Substitutions in a minibinder against an MqsA family antitoxin

The target was a bacterial MqsA family antitoxin from a type II toxin-antitoxin system.

Target sequence: MECVICKNGTTEQGFVTFTLERKNVIVVFKNVPALVCENCGDFYLTEETTQMLLNKATKTLDKGVEFEIINLKLVA

Starting binder: NNLLKSFLQSLIEFEKSGKINGQRLGQMSINFALDFAENGSASDEEIEEMEDEIRKKVSSPKIREMGIRVVRIVLRKQ

The predicted pose of the binder on its target:
């Protein structure tokens, strides 16, 4: 699949660190499944992954914390 | 609907800026979904018009596809 960012490579399934900032809250998601460009190293989140991150972000924002790290390989 | 129009404009500006990356696209997508869940509503007609406008005005296939998927996620999951 052509990389939308650099347009010079293809994307492959990989894992990335994704940081979300909202309302003075920072949530760092580690080991996020993503399509990673072999050339530039950037990534594209699939629809399924985006929905999962949205659900987890909602729960984190409801906790009232200012910072949280969520490692998706350690979450059951 | 101001949230839908703002999202479309953000996609267009993101594409024009040349500052496209997965962090920014992902953050924009998730923050829009959260904003819409808190403050927005849309009729089925408004949703279809937004999807059509994204298809017409966003030239990058990947940015266009992400924009349409975000609209679907927000509006189907309520």
């Amino acid at each position: 699949m052509e990389c939308v960012i650099c347009k010079n490579g293809t994307t492959e399934q990989g894992f990335v660190t994704f940081t979300l900032e909202r309302k003075n809250v920072i949530v760092v998601f580690k080991n996020v499944p993503a399509l990673v460009c072999e050339n530039c190293g950037d990534f594209y989140l699939t629809e399924e992954t985006t929905q999962m991150l949205l659900n987890k972000a909602t729960k984190t924002l409801d906790k009232g914390v200012e910072f949280e790290i969520i490692n998706l390989k350690l979450v059951a | 609907n101001n949230l839908l129009k703002s999202f479309l404009q953000s996609l267009i500006e993101f594409e024009k800026s040349g500052k496209i990356n997965g962090q920014r696209l992902g953050q924009m997508s998730i923050n829009f979904a959260l904003d819409f869940a808190e403050n927005g509503s849309a009729s089925d007609e408004e949703i279809e018009e937004m999807e059509d406008e994204i298809r017409k005005k966003v030239s990058s296939p990947k940015i266009r596809e992400m924009g349409i998927r975000v609209v679907r996620i927000v509006l189907r999951k309520q």

Every structure and binding effect described here, however plausible, was computed rather than measured.

We begin with I30→S in the binder's second helix, where isoleucine rested against target F18, L20 and L53. The substitution was predicted to be strongly deleterious. The mutant could not be placed reliably on the target, probably because a small, polar serine left this hydrophobic patch uncovered.

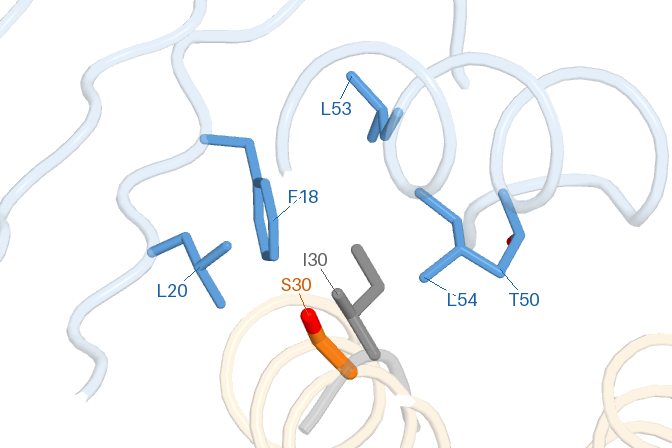
I30→S laid onto the parent's pose, with the old side chain gray, the new one orange, and target F18, L20, T50, L53 and L54 blue. In every panel, a dashed line is a polar contact in that particular model; a bond that most other predictions lack is treated as absent in the text.

G22→Y/I73→N replaced a glycine whose backbone hydrogen-bonded to target D42, and a fourth-helix isoleucine lying against target E47, T50 and Q51. The modelled interaction became far weaker, with no dependable binding geometry. Crowding by tyrosine or the loss of isoleucine's packing could each have been responsible.

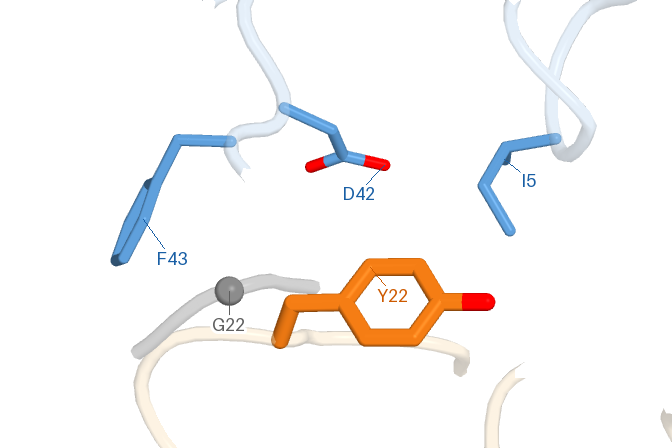
G22→Y with target I5, D42 and F43.

E38→R reversed the charge of a second-helix glutamate that formed salt bridges with target R22 and K23. It was predicted to be neutral. The arginine found no lasting partner, suggesting that those bridges contributed little overall, as is common near solvent.

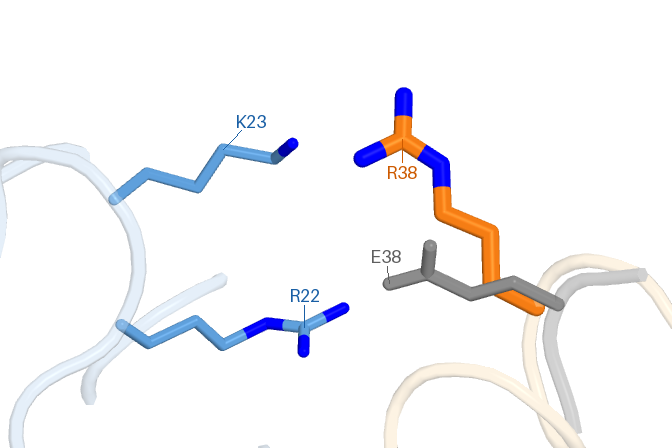
E38→R beside target R22 and K23.

In the same helix, N31→L removed an asparagine that hydrogen-bonded to the backbone of target E21. Expected affinity hardly moved. Leucine settled against target L20 and R22, so new packing may have offset the lost bond.

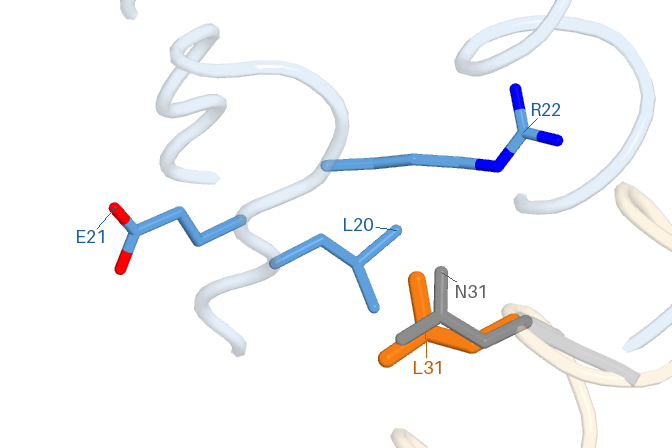
N31→L with target L20, E21 and R22.

R69→K exchanged one positive residue for another in the fourth helix, where arginine leaned on target E47. The modelled interaction stayed about as strong. Lysine hydrogen-bonded to target Y44 instead, apparently an even trade.

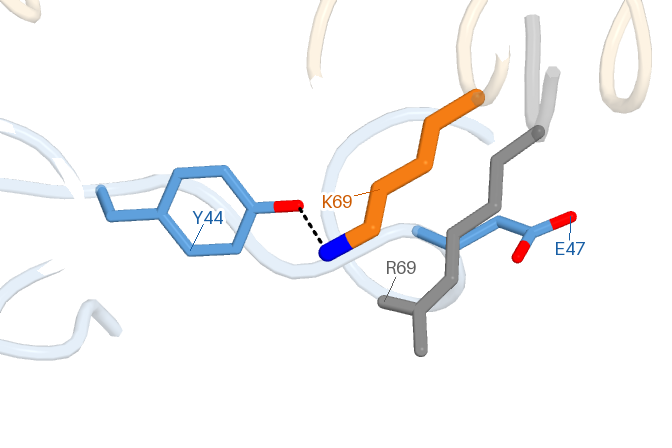
R69→K with target Y44 and E47.

A33→L enlarged a second-helix alanine that touched target L54. This was expected to enhance affinity, and the mutant replaced the starting design as the parent. Leucine kept the L54 contact and plausibly covered that hydrophobic side chain more fully. Elsewhere, binder R76 gained a salt bridge with target E47, which may also have helped.

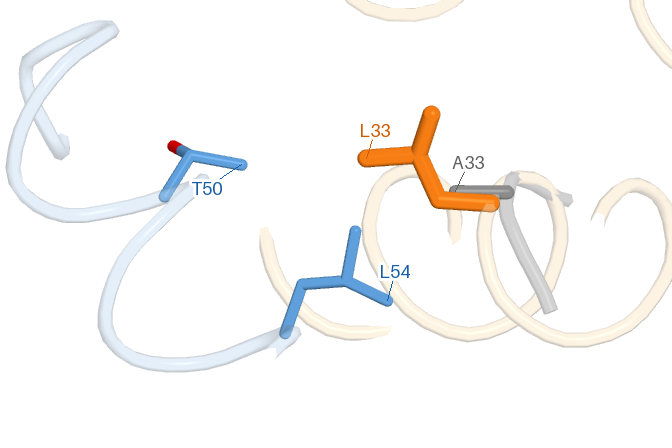
A33→L near target T50 and L54.

Next door, L34→D put a charge in place of a leucine that contacted target R22, L54 and L61. The modelled interaction got weaker. Aspartate formed salt bridges with target R22 and K23 but no longer reached L61, while binder Q27 shifted from target F18 and T19 to E21. The new charge pairs seemingly could not repay the cost of placing a carboxylate against a hydrophobic surface.

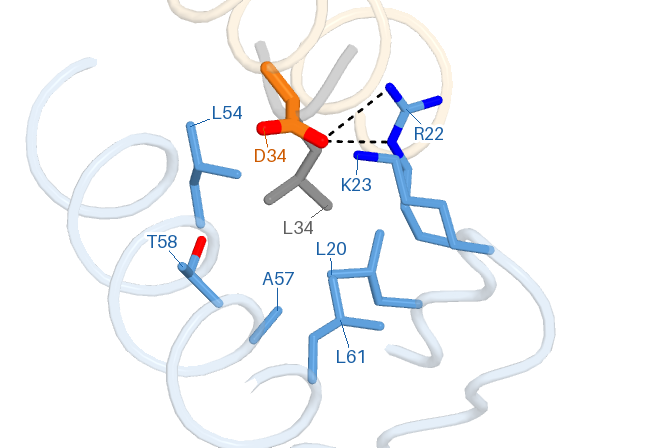
L34→D among target L20, R22, K23, L54, A57, T58 and L61.

K62→E reversed a charge in the fourth helix, where lysine lay against target V4 and I5. The predicted effect was neutral. Glutamate still touched V4 and hydrogen-bonded to target Y44, suggesting that a positive charge was dispensable here.

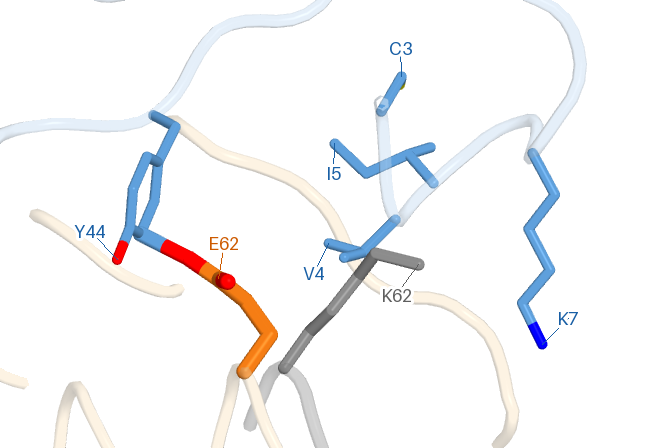
K62→E with target C3, V4, I5, K7 and Y44.

G22→R/Q23→K altered two neighbors in the second helix. The glycine's backbone bonded to target D42, while the glutamine hydrogen-bonded to the backbone of target T17 and T19 and contacted F18 and F43. The pair was expected to reduce affinity sharply, and no trustworthy complex emerged. Arginine may have been too bulky, and lysine cannot both donate and accept hydrogen bonds as glutamine does, but the two effects could not be separated.

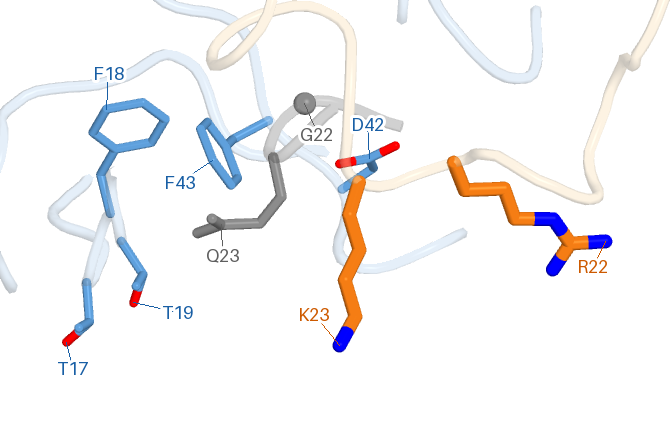
G22→R/Q23→K laid onto the parent's pose, with target T17, F18, T19, D42 and F43.

L34→H/K62→I changed the leucine facing target R22, L54 and L61, along with the lysine beside target V4 and I5. This mutant was predicted to be deleterious. Histidine kept leucine's partners, added target T58 and hydrogen-bonded to R22, while binder N31 lost its own bond to that arginine. Isoleucine touched target V4 and Y44. Given the aspartate result, polarity at position 34 was the likelier cause, although neither substitution was tested alone.

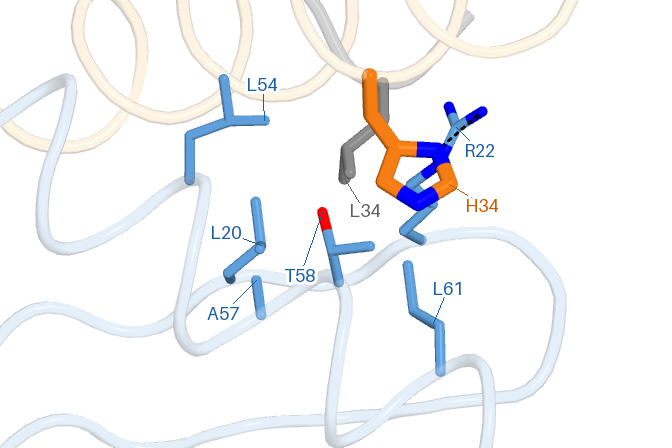
L34→H among target L20, R22, L54, A57, T58 and L61.

K62→R preserved the charge of that same lysine next to target V4 and I5. Predicted affinity was essentially unchanged. Arginine retained both contacts and added packing against target Y44, a salt bridge with D42 and a hydrogen bond to the backbone of F43. The contacts did not explain why so much extra engagement brought no benefit.

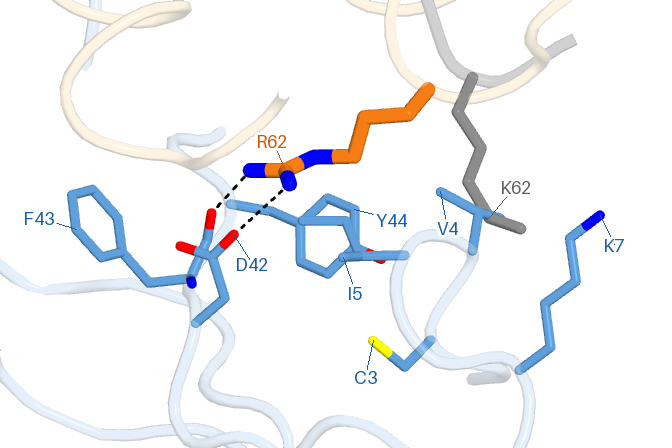
K62→R with target V4, I5, D42, F43 and Y44.

I20→V/I30→V shortened two isoleucines, one in a loop touching target I5, the other on target F18, L20 and L53. The modelled interaction held steady. Binder V20 only grazed target I5 and D42, and binder V30 lost L53 but kept F18 and L20. Unlike serine, valine presumably preserved enough hydrophobic cover at position 30.

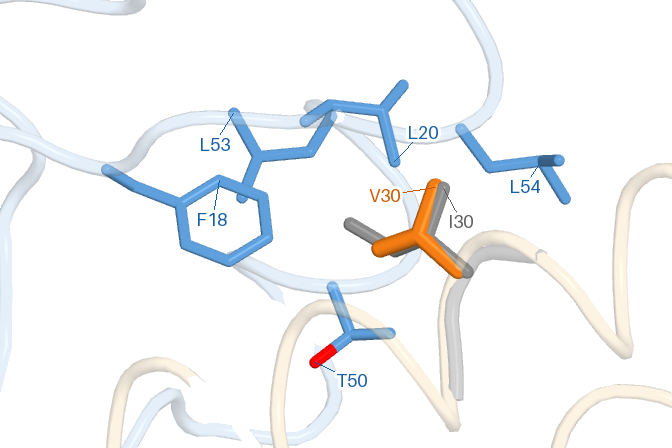
I30→V with target F18, L20, T50, L53 and L54.

G26→D added a side chain to the second helix, where glycine just brushed target F18 and L45. The substitution was expected to reduce affinity. Aspartate pressed against L45, where its charge probably had to shed water without finding a compensating partner.

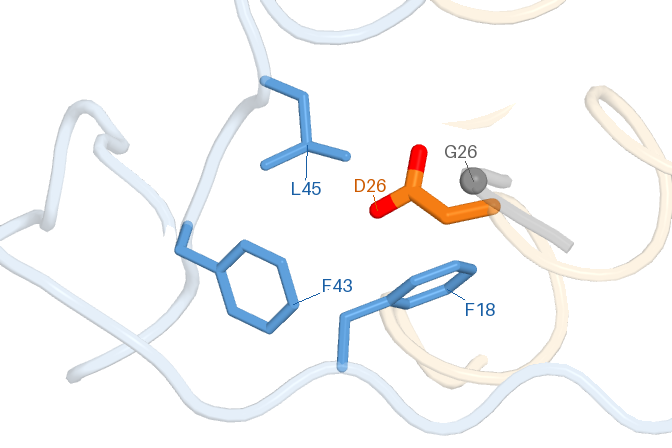
G26→D with target F18, F43 and L45.

L25→V trimmed the adjacent leucine, which had no persistent contact with the target. It was predicted to be neutral. Valine also stayed clear, consistent with a position outside the interface.

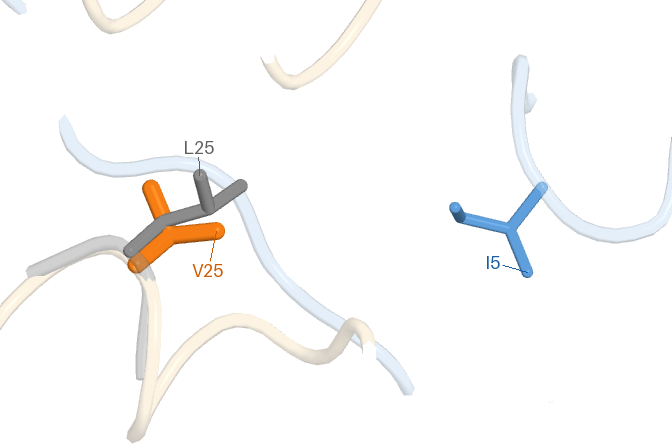
L25→V with target I5.

N21→S/R69→I involved a loop asparagine that skimmed target D42 and an arginine that, in this parent, only lightly touched target T46 and E47. The modelled interaction got stronger, and both substitutions joined A33→L in the parent. Serine remained peripheral, whereas isoleucine nestled against target T46, E47 and T50. Binder M66 also reached T50, and binder Q27 moved from target F18 and T19 to E21. Closer packing at position 69 was a plausible explanation, and one that lysine had not offered, but a contribution from serine could not be excluded.

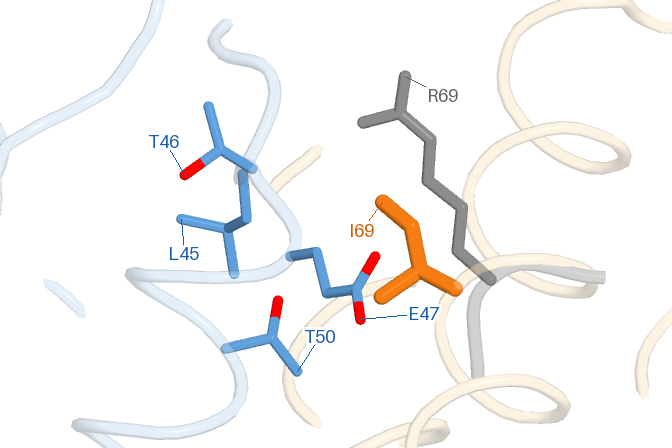
R69→I with target L45, T46, E47 and T50.

R72→K replaced a fourth-helix arginine that lay against target E47 and formed a salt bridge with it. No appreciable change in affinity was predicted. Lysine kept the packing without the bridge, which therefore seemed to matter little.

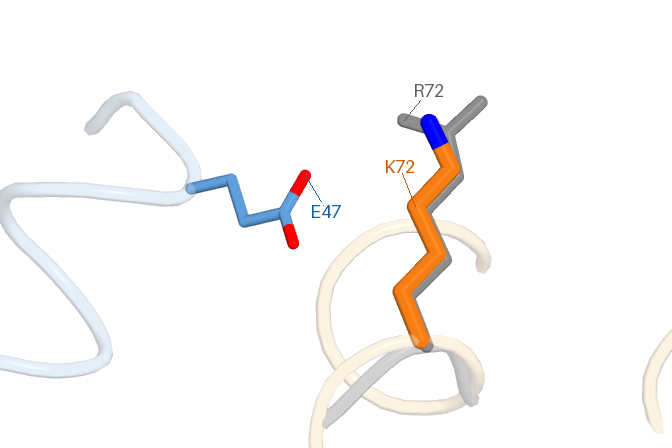
R72→K beside target E47.

S60→H introduced a ring where a loop serine made glancing contact with target V4. This was predicted to be beneficial and was carried forward into the parent. Histidine only skirted target V4 and I5, and binder K62 lost its contact with V4, so the contacts offered no clear reason for the gain.

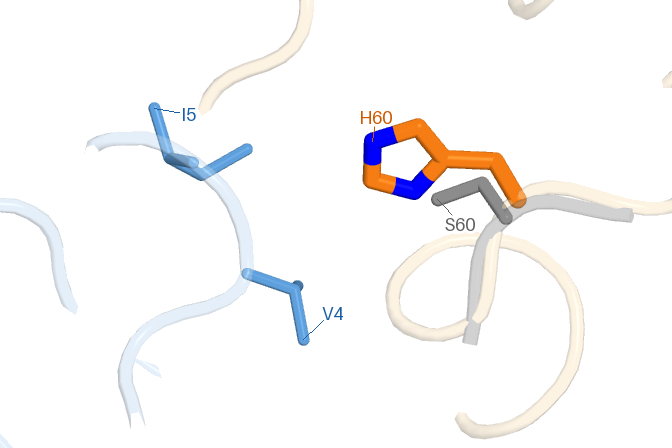
S60→H near target V4 and I5.

G22→E changed, by itself, the glycine whose backbone bonded to target D42. The modelled interaction weakened, and the parent was retained. Glutamate kept that bond, contacted target F43, Y44 and L45, and hydrogen-bonded to the backbone of L45, while binder M66 moved from target T50 to L45. Together with the tyrosine and arginine double mutants, this suggested that a large side chain here disturbed a close fit, whatever contacts it added.

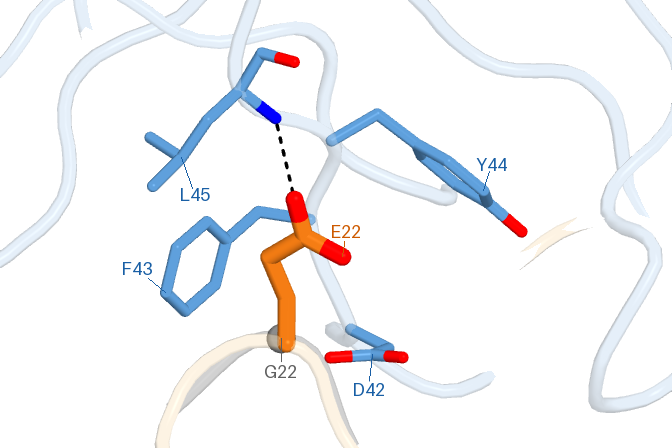
G22→E with target D42, F43, Y44 and L45.

The best design overall carried N21→S/A33→L/S60→H/R69→I. Its interface was modelled with confidence, and its predicted interaction was far stronger than that of the starting design.

Final binder: NNLLKSFLQSLIEFEKSGKISGQRLGQMSINFLLDFAENGSASDEEIEEMEDEIRKKVSHPKIREMGIIVVRIVLRKQ

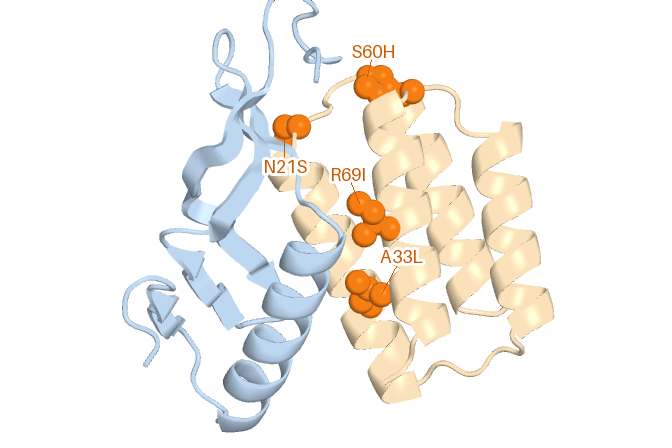
The whole final complex, with the target pale blue, the binder pale orange and the side chains that differ from the start as orange spheres.

So what did this target want from a binder? The predictions favored a hydrophobic face on the second helix: isoleucine or valine at position 30 against target F18 and L20, leucine at 33 against L54, and leucine at 34 reaching L54 and L61. They favored glycine at binder positions 22 and 26, and the best design kept Q23 and Q27 hydrogen-bonded to the backbone of the target's strand. On the fourth helix, it presented I69 and I73 around target T50. Support for Q23, I69 and I73 came only from double mutants, and the preference for histidine at 60 remained unexplained.

Swapping charged residues at binder positions 38, 62 and 72 made little predicted difference, even when salt bridges came or went. What the predictions advised against was a polar or charged side chain at 30 or 34, an aspartate at 26, and bulk at 22.